The target was the ATP-dependent Clp protease adapter protein ClpS from Actinomycetota: MASVKPLRRSSTKSDVASETTVVTQRPWHVVVWNDPVTPMKVVVVVFKKVFGYSNNKCTQLMLSVHHDGRAVVWSGQRERAESYCVKLQVAGLQSTVEQDS

The starting binder was an antibody Fv, numbered sequentially along each chain: VH: EVTLKESGPALVKPTQTLTLTCTFSGFSLSTSSVHAGWIRQPPGKALEWLANIYVNDLKVYNPSLKNRLTISKDTSKNQVVLTMTNMDPVDTATYYCARDFMRFFQVWGQGTMVTVSS VL: DIQMTQSPSSLSASVGDRVTITCLASEFIVRFVAWYQQKPGKAPKLLIYAADKLQSGVPSRFSGSGSGTDYTLTISSLQPEDFATYYCQQADSLPLTFGGGTKVEIK

In silico complex, binder last:
Amino acid sequence: MASVKPLRRSSTKSDVASETTVVTQRPWHVVVWNDPVTPMKVVVVVFKKVFGYSNNKCTQLMLSVHHDGRAVVWSGQRERAESYCVKLQVAGLQSTVEQDS
Amino acid sequence: EVTLKESGPALVKPTQTLTLTCTFSGFSLSTSSVHAGWIRQPPGKALEWLANIYVNDLKVYNPSLKNRLTISKDTSKNQVVLTMTNMDPVDTATYYCARDFMRFFQVWGQGTMVTVSS
Amino acid sequence: DIQMTQSPSSLSASVGDRVTITCLASEFIVRFVAWYQQKPGKAPKLLIYAADKLQSGVPSRFSGSGSGTDYTLTISSLQPEDFATYYCQQADSLPLTFGGGTKVEIK
């Protein structure tokens, strides 16, 4: 297969691939952790408000959080990731930021 | 194969404290991200959720029971324990423990009938 | 608290019939609904979770659907072993709550 996949989008979570464009290497990930107390409908509304995702995507992410215990809900530049993480935390969600090792 | 088994007294008197134990087999509470809960069912009536305990030791209770409930976990014995104070005849029910997955109850014990009477 | 109103409370049906059971939530929920089957003297058994996902080992004649406040369990062709009481459960908000049950009886 393609041994390398260059990335041309320059704005988000493309880990491209590390490969073609001289870019900062690894995106920062905003993670939401499973929360046994918060109503599911609140989680969906928060994702829509913070990220502007479709209903379907918000629901998919919420299901992933519960099924896997966590989900990456956004990836990109550090400052944006930290800003989103704060917004999620202010909204009452358990959120952290991490970068690939 | 994961199984759960409830144990405890079949008969308690009003005002006494009920203690029920759920023992897990084929599954370790110390190594799993799966959570546990208790549900009861009065004879001929619907199911009522009582409490859940989570792997991070977070505990949530049905507020209708006015702090009568305490749930705890003993991972060394692979057990979950429910204590319910000030029992009343209306608390007569079959009590189930269950493994919680995504707030759904995936695996249930067979249940234990508890009768509360003078 | 979110109340789950189940209907009908009972029904009579024959083997081979299509059976539909409805649960109405007292407020909007995001498809975090489960359906359980319970036979006399036995613990409930999970059939459907997350509104429409079939639990492992459950026959494909069971299906779930719905959104918002309205949720449905369907048995496409009733079998002798399906005569039981069925309960819905919402998992959106605490306290977790169950419907009142639907008893499916042999006609």

The site on ClpS comprised a loop, Asn34 to Pro39, and the helical residues Met40, Lys41, Val44, Met62, Leu63, His66 and His67. Antibody residues are marked VH or VL, and all others belong to the target. Every structure, and every verdict on whether a mutation strengthened, weakened or maintained binding, was computed rather than measured. Each variant was built from, and compared with, the best design so far, called the incumbent.

VH Met102Gly removed a CDR-H3 side chain that lay against Leu63, His66 and His67. The variant outperformed the starting design in silico and became the incumbent. The glycine backbone formed a hydrogen bond to His66, perhaps because the trimmed loop could settle differently among its neighbours.

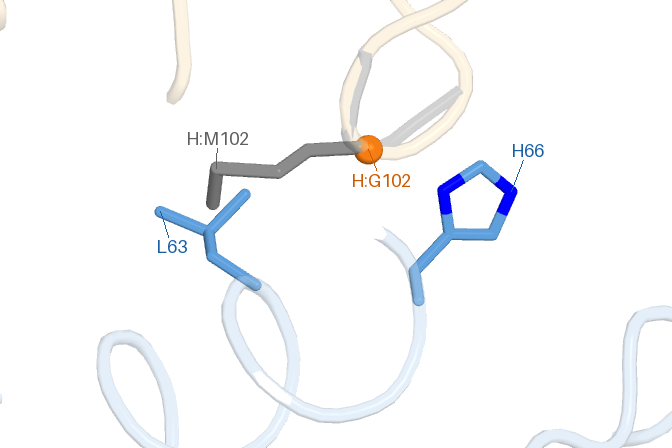
VH Met102Gly near Leu63 and His66, with the old binder laid onto the new pose (old side chain gray, new residue orange, target residues blue). Only one of the repeated predictions is pictured each time, with dashes for its possible hydrogen bonds; the text counts only contacts that most of the models share.

VL Phe32Val shrank a CDR-L1 residue that touched Met40, Thr59, Met62 and Leu63. It outperformed the incumbent computationally and was carried forward. Valine reached only Met40, while VH His35 lost a hydrogen bond to the His66 backbone and VL Asp92 stopped packing against Met40. These losses did not explain the gain, though the ring may have crowded the site.

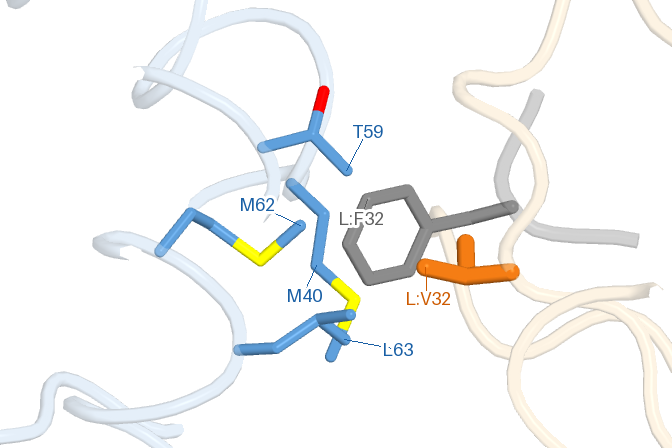
VL Phe32Val with Met40, Thr59, Met62 and Leu63.

In CDR-L3, VL Asp92Trp replaced an aspartate that hydrogen-bonded to the backbones of Met40 and Lys41, packed against Lys41 and formed a salt bridge with it. This variant underperformed badly in silico. No reliable pose emerged, suggesting that a bulky, neutral ring could not substitute in that polar network.

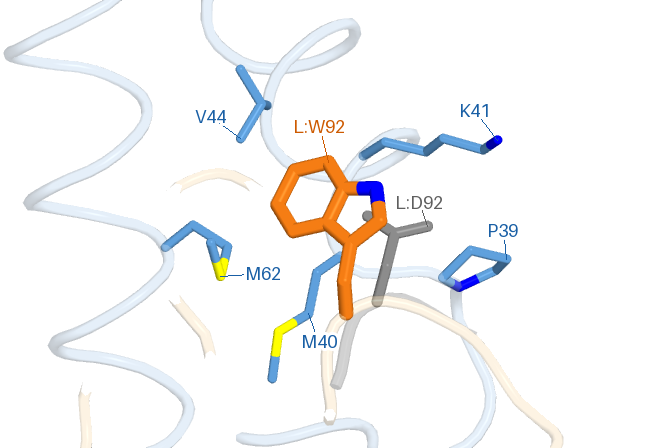
VL Asp92Trp with Pro39, Met40, Lys41, Val44 and Met62.

VL Val30Met lengthened a CDR-L1 side chain resting on Met40, Lys41 and Val44. The model had it underperforming, so valine stayed. Methionine kept those partners and added Thr59 and Met62, but the extra reach may not have repaid the cost of fitting a larger side chain.

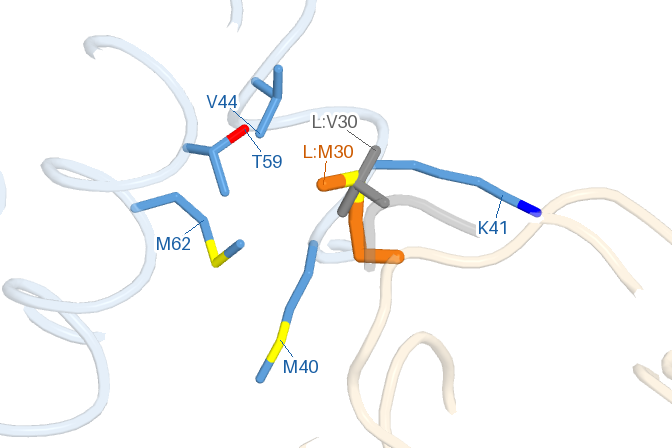
VL Val30Met with Met40, Lys41, Val44, Thr59 and Met62.

VL Val30Phe put an aromatic ring in place of the same valine, beside Met40, Lys41 and Val44. It underperformed by a wide computed margin and could not be placed with confidence. Together with methionine, this suggested limited room, with a rigid ring harder to accommodate than a flexible chain.

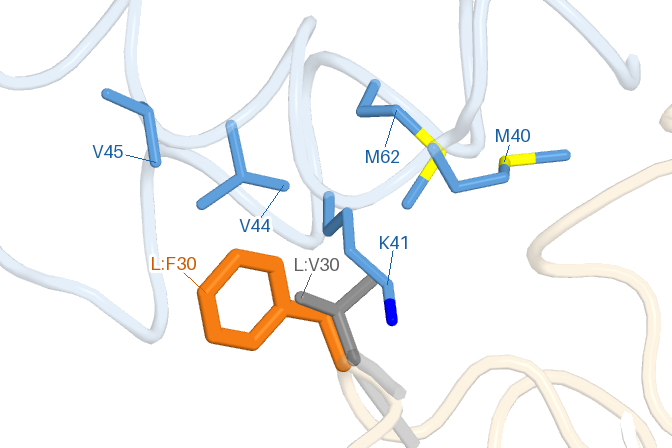
VL Val30Phe with Met40, Lys41, Val44, Val45 and Met62.

VL Ser93Asp introduced a charge where serine only grazed Pro39 and Lys41. In silico, the variant underperformed. The aspartate packed against Pro39, while neighbouring VL Asp92 gained a hydrogen bond to the Met40 backbone and lost its Lys41 salt bridge, hinting at an unfavourable local rearrangement.

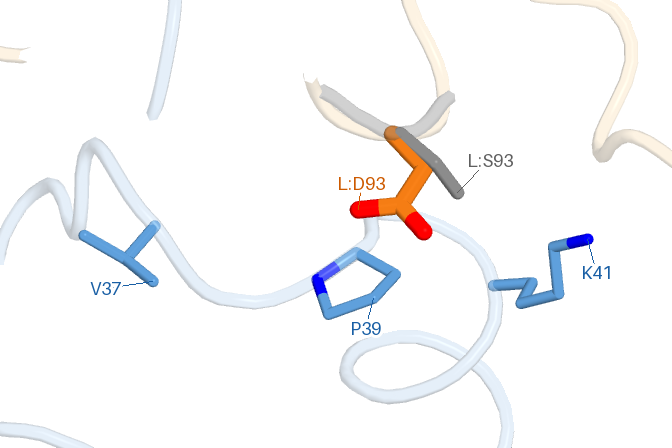
VL Ser93Asp with Val37, Pro39 and Lys41.

VL Ala91Lys exchanged a small residue in marginal contact with Met40 for a long, positive one. The predicted result fell far below the incumbent. No dependable pose was found, so crowding and repulsion from Lys41 remained only possible explanations.

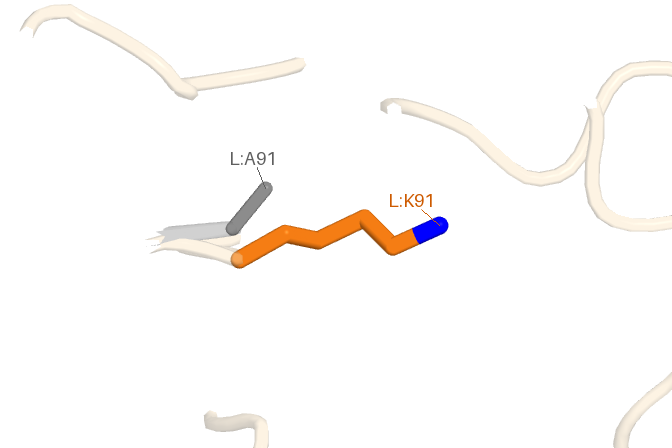
VL Ala91Lys laid onto the earlier design's pose, with no target residue close enough to draw.

VH Arg103Trp altered a CDR-H3 residue that hydrogen-bonded to the backbones of Pro36 and Thr38 and leaned on Met40 and His66. It underperformed severely in the calculations, and its binding mode was uncertain. Arginine can donate hydrogen bonds to several carbonyls at once, which tryptophan probably could not imitate.

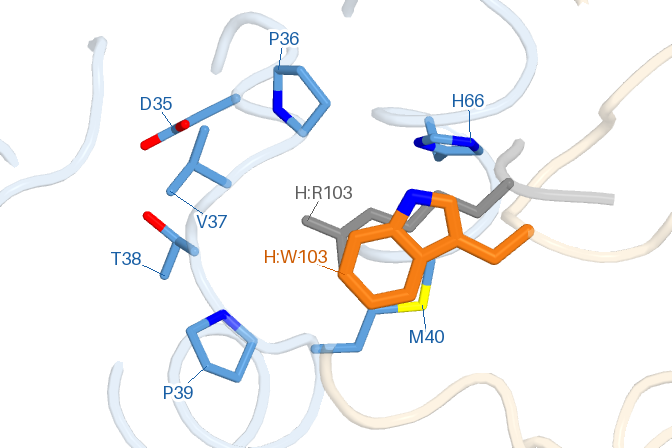
VH Arg103Trp with Asp35 through Met40, and His66.

VL Ser93Gly deleted the side chain that brushed Pro39 and Lys41. This variant greatly underperformed in silico. Glycine made no persistent target contact, and VL Asp92 again traded its salt bridge for a bond to the Met40 backbone. Since both replacements had this effect, serine may have mattered mainly for shaping the loop.

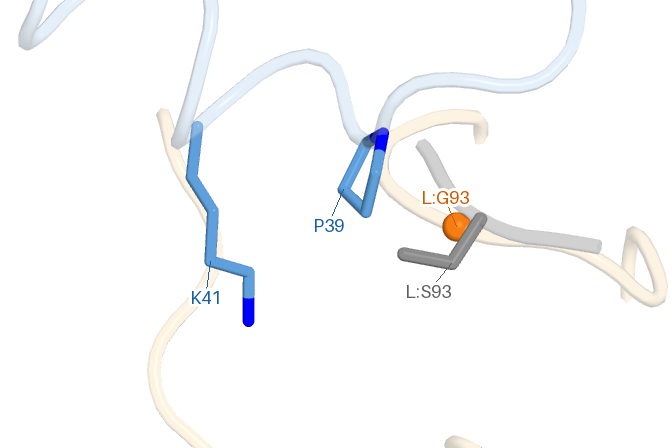
VL Ser93Gly with Pro39 and Lys41.

VH Phe101Leu swapped the ring lying against His67 for a branched aliphatic group. The two designs performed about equally in silico, and the incumbent stayed. Leucine also packed against His67, so aromaticity appeared unnecessary there.

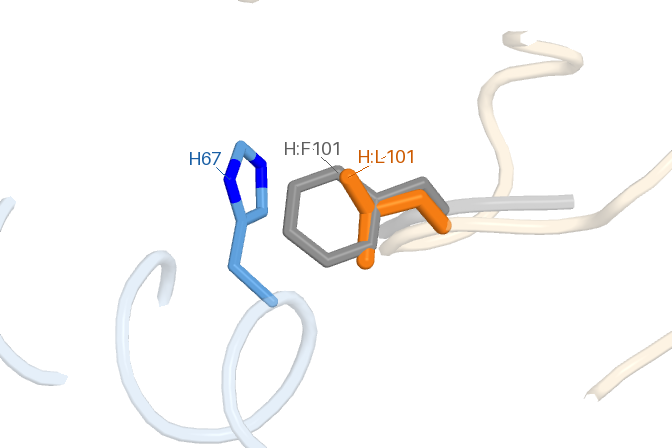
VH Phe101Leu with His67.

VL Asp92Glu added a methylene to the residue that engaged the Met40 and Lys41 backbones and the Lys41 charge. Computationally it underperformed by a large margin, yielding no trustworthy pose. Negative charge alone seemed insufficient, and side-chain length probably mattered too.

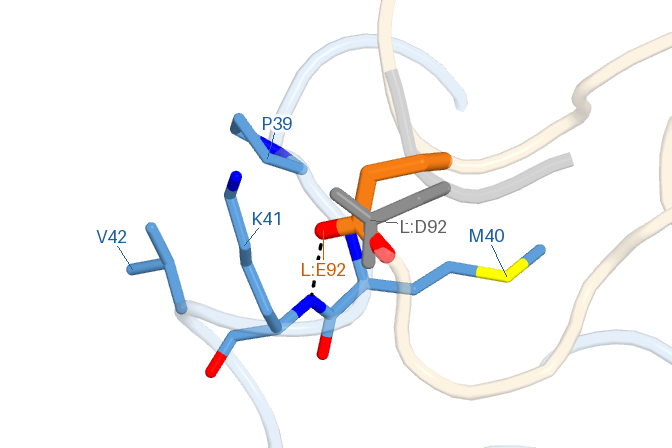
VL Asp92Glu with Pro39, Met40, Lys41 and Val42.

VH Gly102Met put methionine back where glycine now only skimmed Met40, His66 and His67. The variant strongly outperformed the incumbent in silico and replaced it. Methionine again covered Leu63, His66 and His67, although VL Asp92 lost its salt bridge, which was apparently dispensable. Glycine had been preferred alongside VL Phe32, but methionine was preferred alongside VL Val32. Both larger residues had touched Leu63, so they may have competed for space.

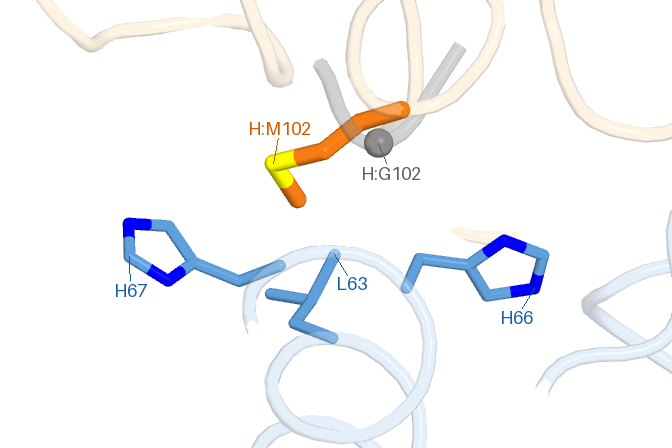
VH Gly102Met with Leu63, His66 and His67.

VL Asp92Asn neutralised the aspartate, which still bonded to the Met40 and Lys41 backbones and rested against Lys41. The modelled variant underperformed heavily and had no credible pose. Even without the salt bridge, the position seemed to need a short carboxylate, perhaps to accept a backbone hydrogen bond.

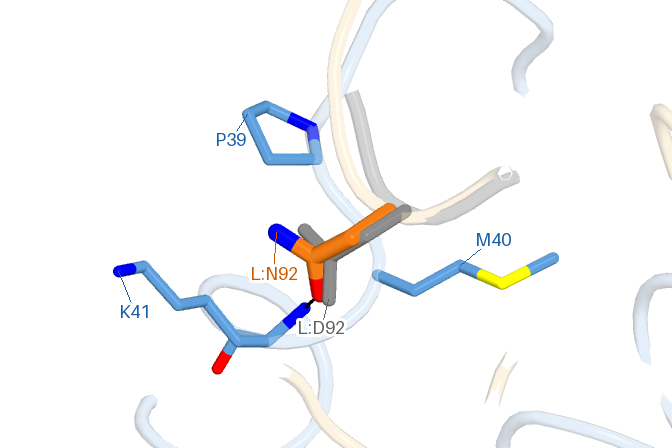
VL Asp92Asn with Pro39, Met40 and Lys41.

In CDR-H2, VH Tyr54Trp enlarged the ring that sat on Pro36. It markedly underperformed the incumbent in silico. Tryptophan kept Pro36 and reached His66, and VL Asp92 regained its salt bridge, so the contacts did not account for the large drop.

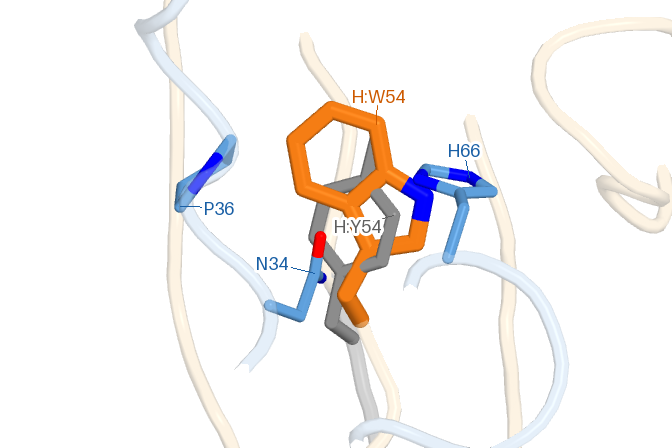
VH Tyr54Trp with Asn34, Pro36 and His66, the old binder laid onto the new pose.

VL Val30Phe was tried again with VH Met102 present, where the valine touched Met40 and Lys41. The variant underperformed greatly in silico and lacked a reliable pose. The ring thus appeared too bulky with either residue at VH position 102.

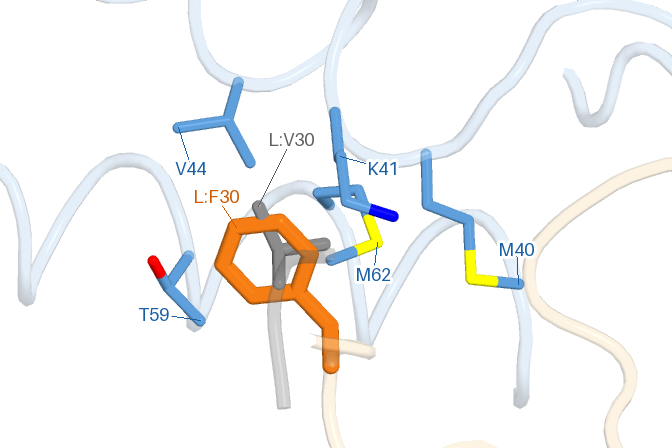
VL Val30Phe with Met40, Lys41, Val44, Thr59 and Met62.

The best design overall was the incumbent left by VH Gly102Met: VH: EVTLKESGPALVKPTQTLTLTCTFSGFSLSTSSVHAGWIRQPPGKALEWLANIYVNDLKVYNPSLKNRLTISKDTSKNQVVLTMTNMDPVDTATYYCARDFMRFFQVWGQGTMVTVSS VL: DIQMTQSPSSLSASVGDRVTITCLASEFIVRVVAWYQQKPGKAPKLLIYAADKLQSGVPSRFSGSGSGTDYTLTISSLQPEDFATYYCQQADSLPLTFGGGTKVEIK

Because the two mutations at VH position 102 cancelled, it differed from the start only by VL Phe32Val. It far outperformed the start in silico, and its interface was predicted with confidence.

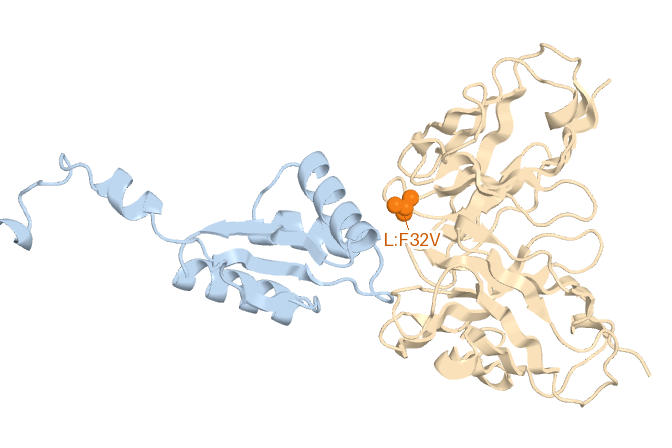
The whole final complex, with ClpS pale blue, the binder pale orange and the changed side chain, VL Val32, as orange spheres.

The predictions favoured a binder that gripped the ClpS backbone through two polar residues: VH Arg103 at Asp35, Pro36 and Thr38, and VL Asp92 at Met40 and Lys41. Lys41 also formed a salt bridge with VL Glu27 and a hydrogen bond with the VL Phe28 backbone. Around these, VH Tyr54 and VH Leu58 covered Pro36, and either phenylalanine or leucine at VH position 101 suited His67. VH Met102 was preferred against Leu63, His66 and His67 when paired with VL Val32.

Near Pro39 and Met40, the models favoured compact side chains: valine at VL positions 30 and 32, alanine at 91 and serine at 93. They disfavoured extra bulk at VL position 30 or VH position 54, lysine at VL position 91, aspartate or glycine at VL position 93, and every tested replacement of VL Asp92 or VH Arg103. Touching more of ClpS did not by itself improve predicted binding.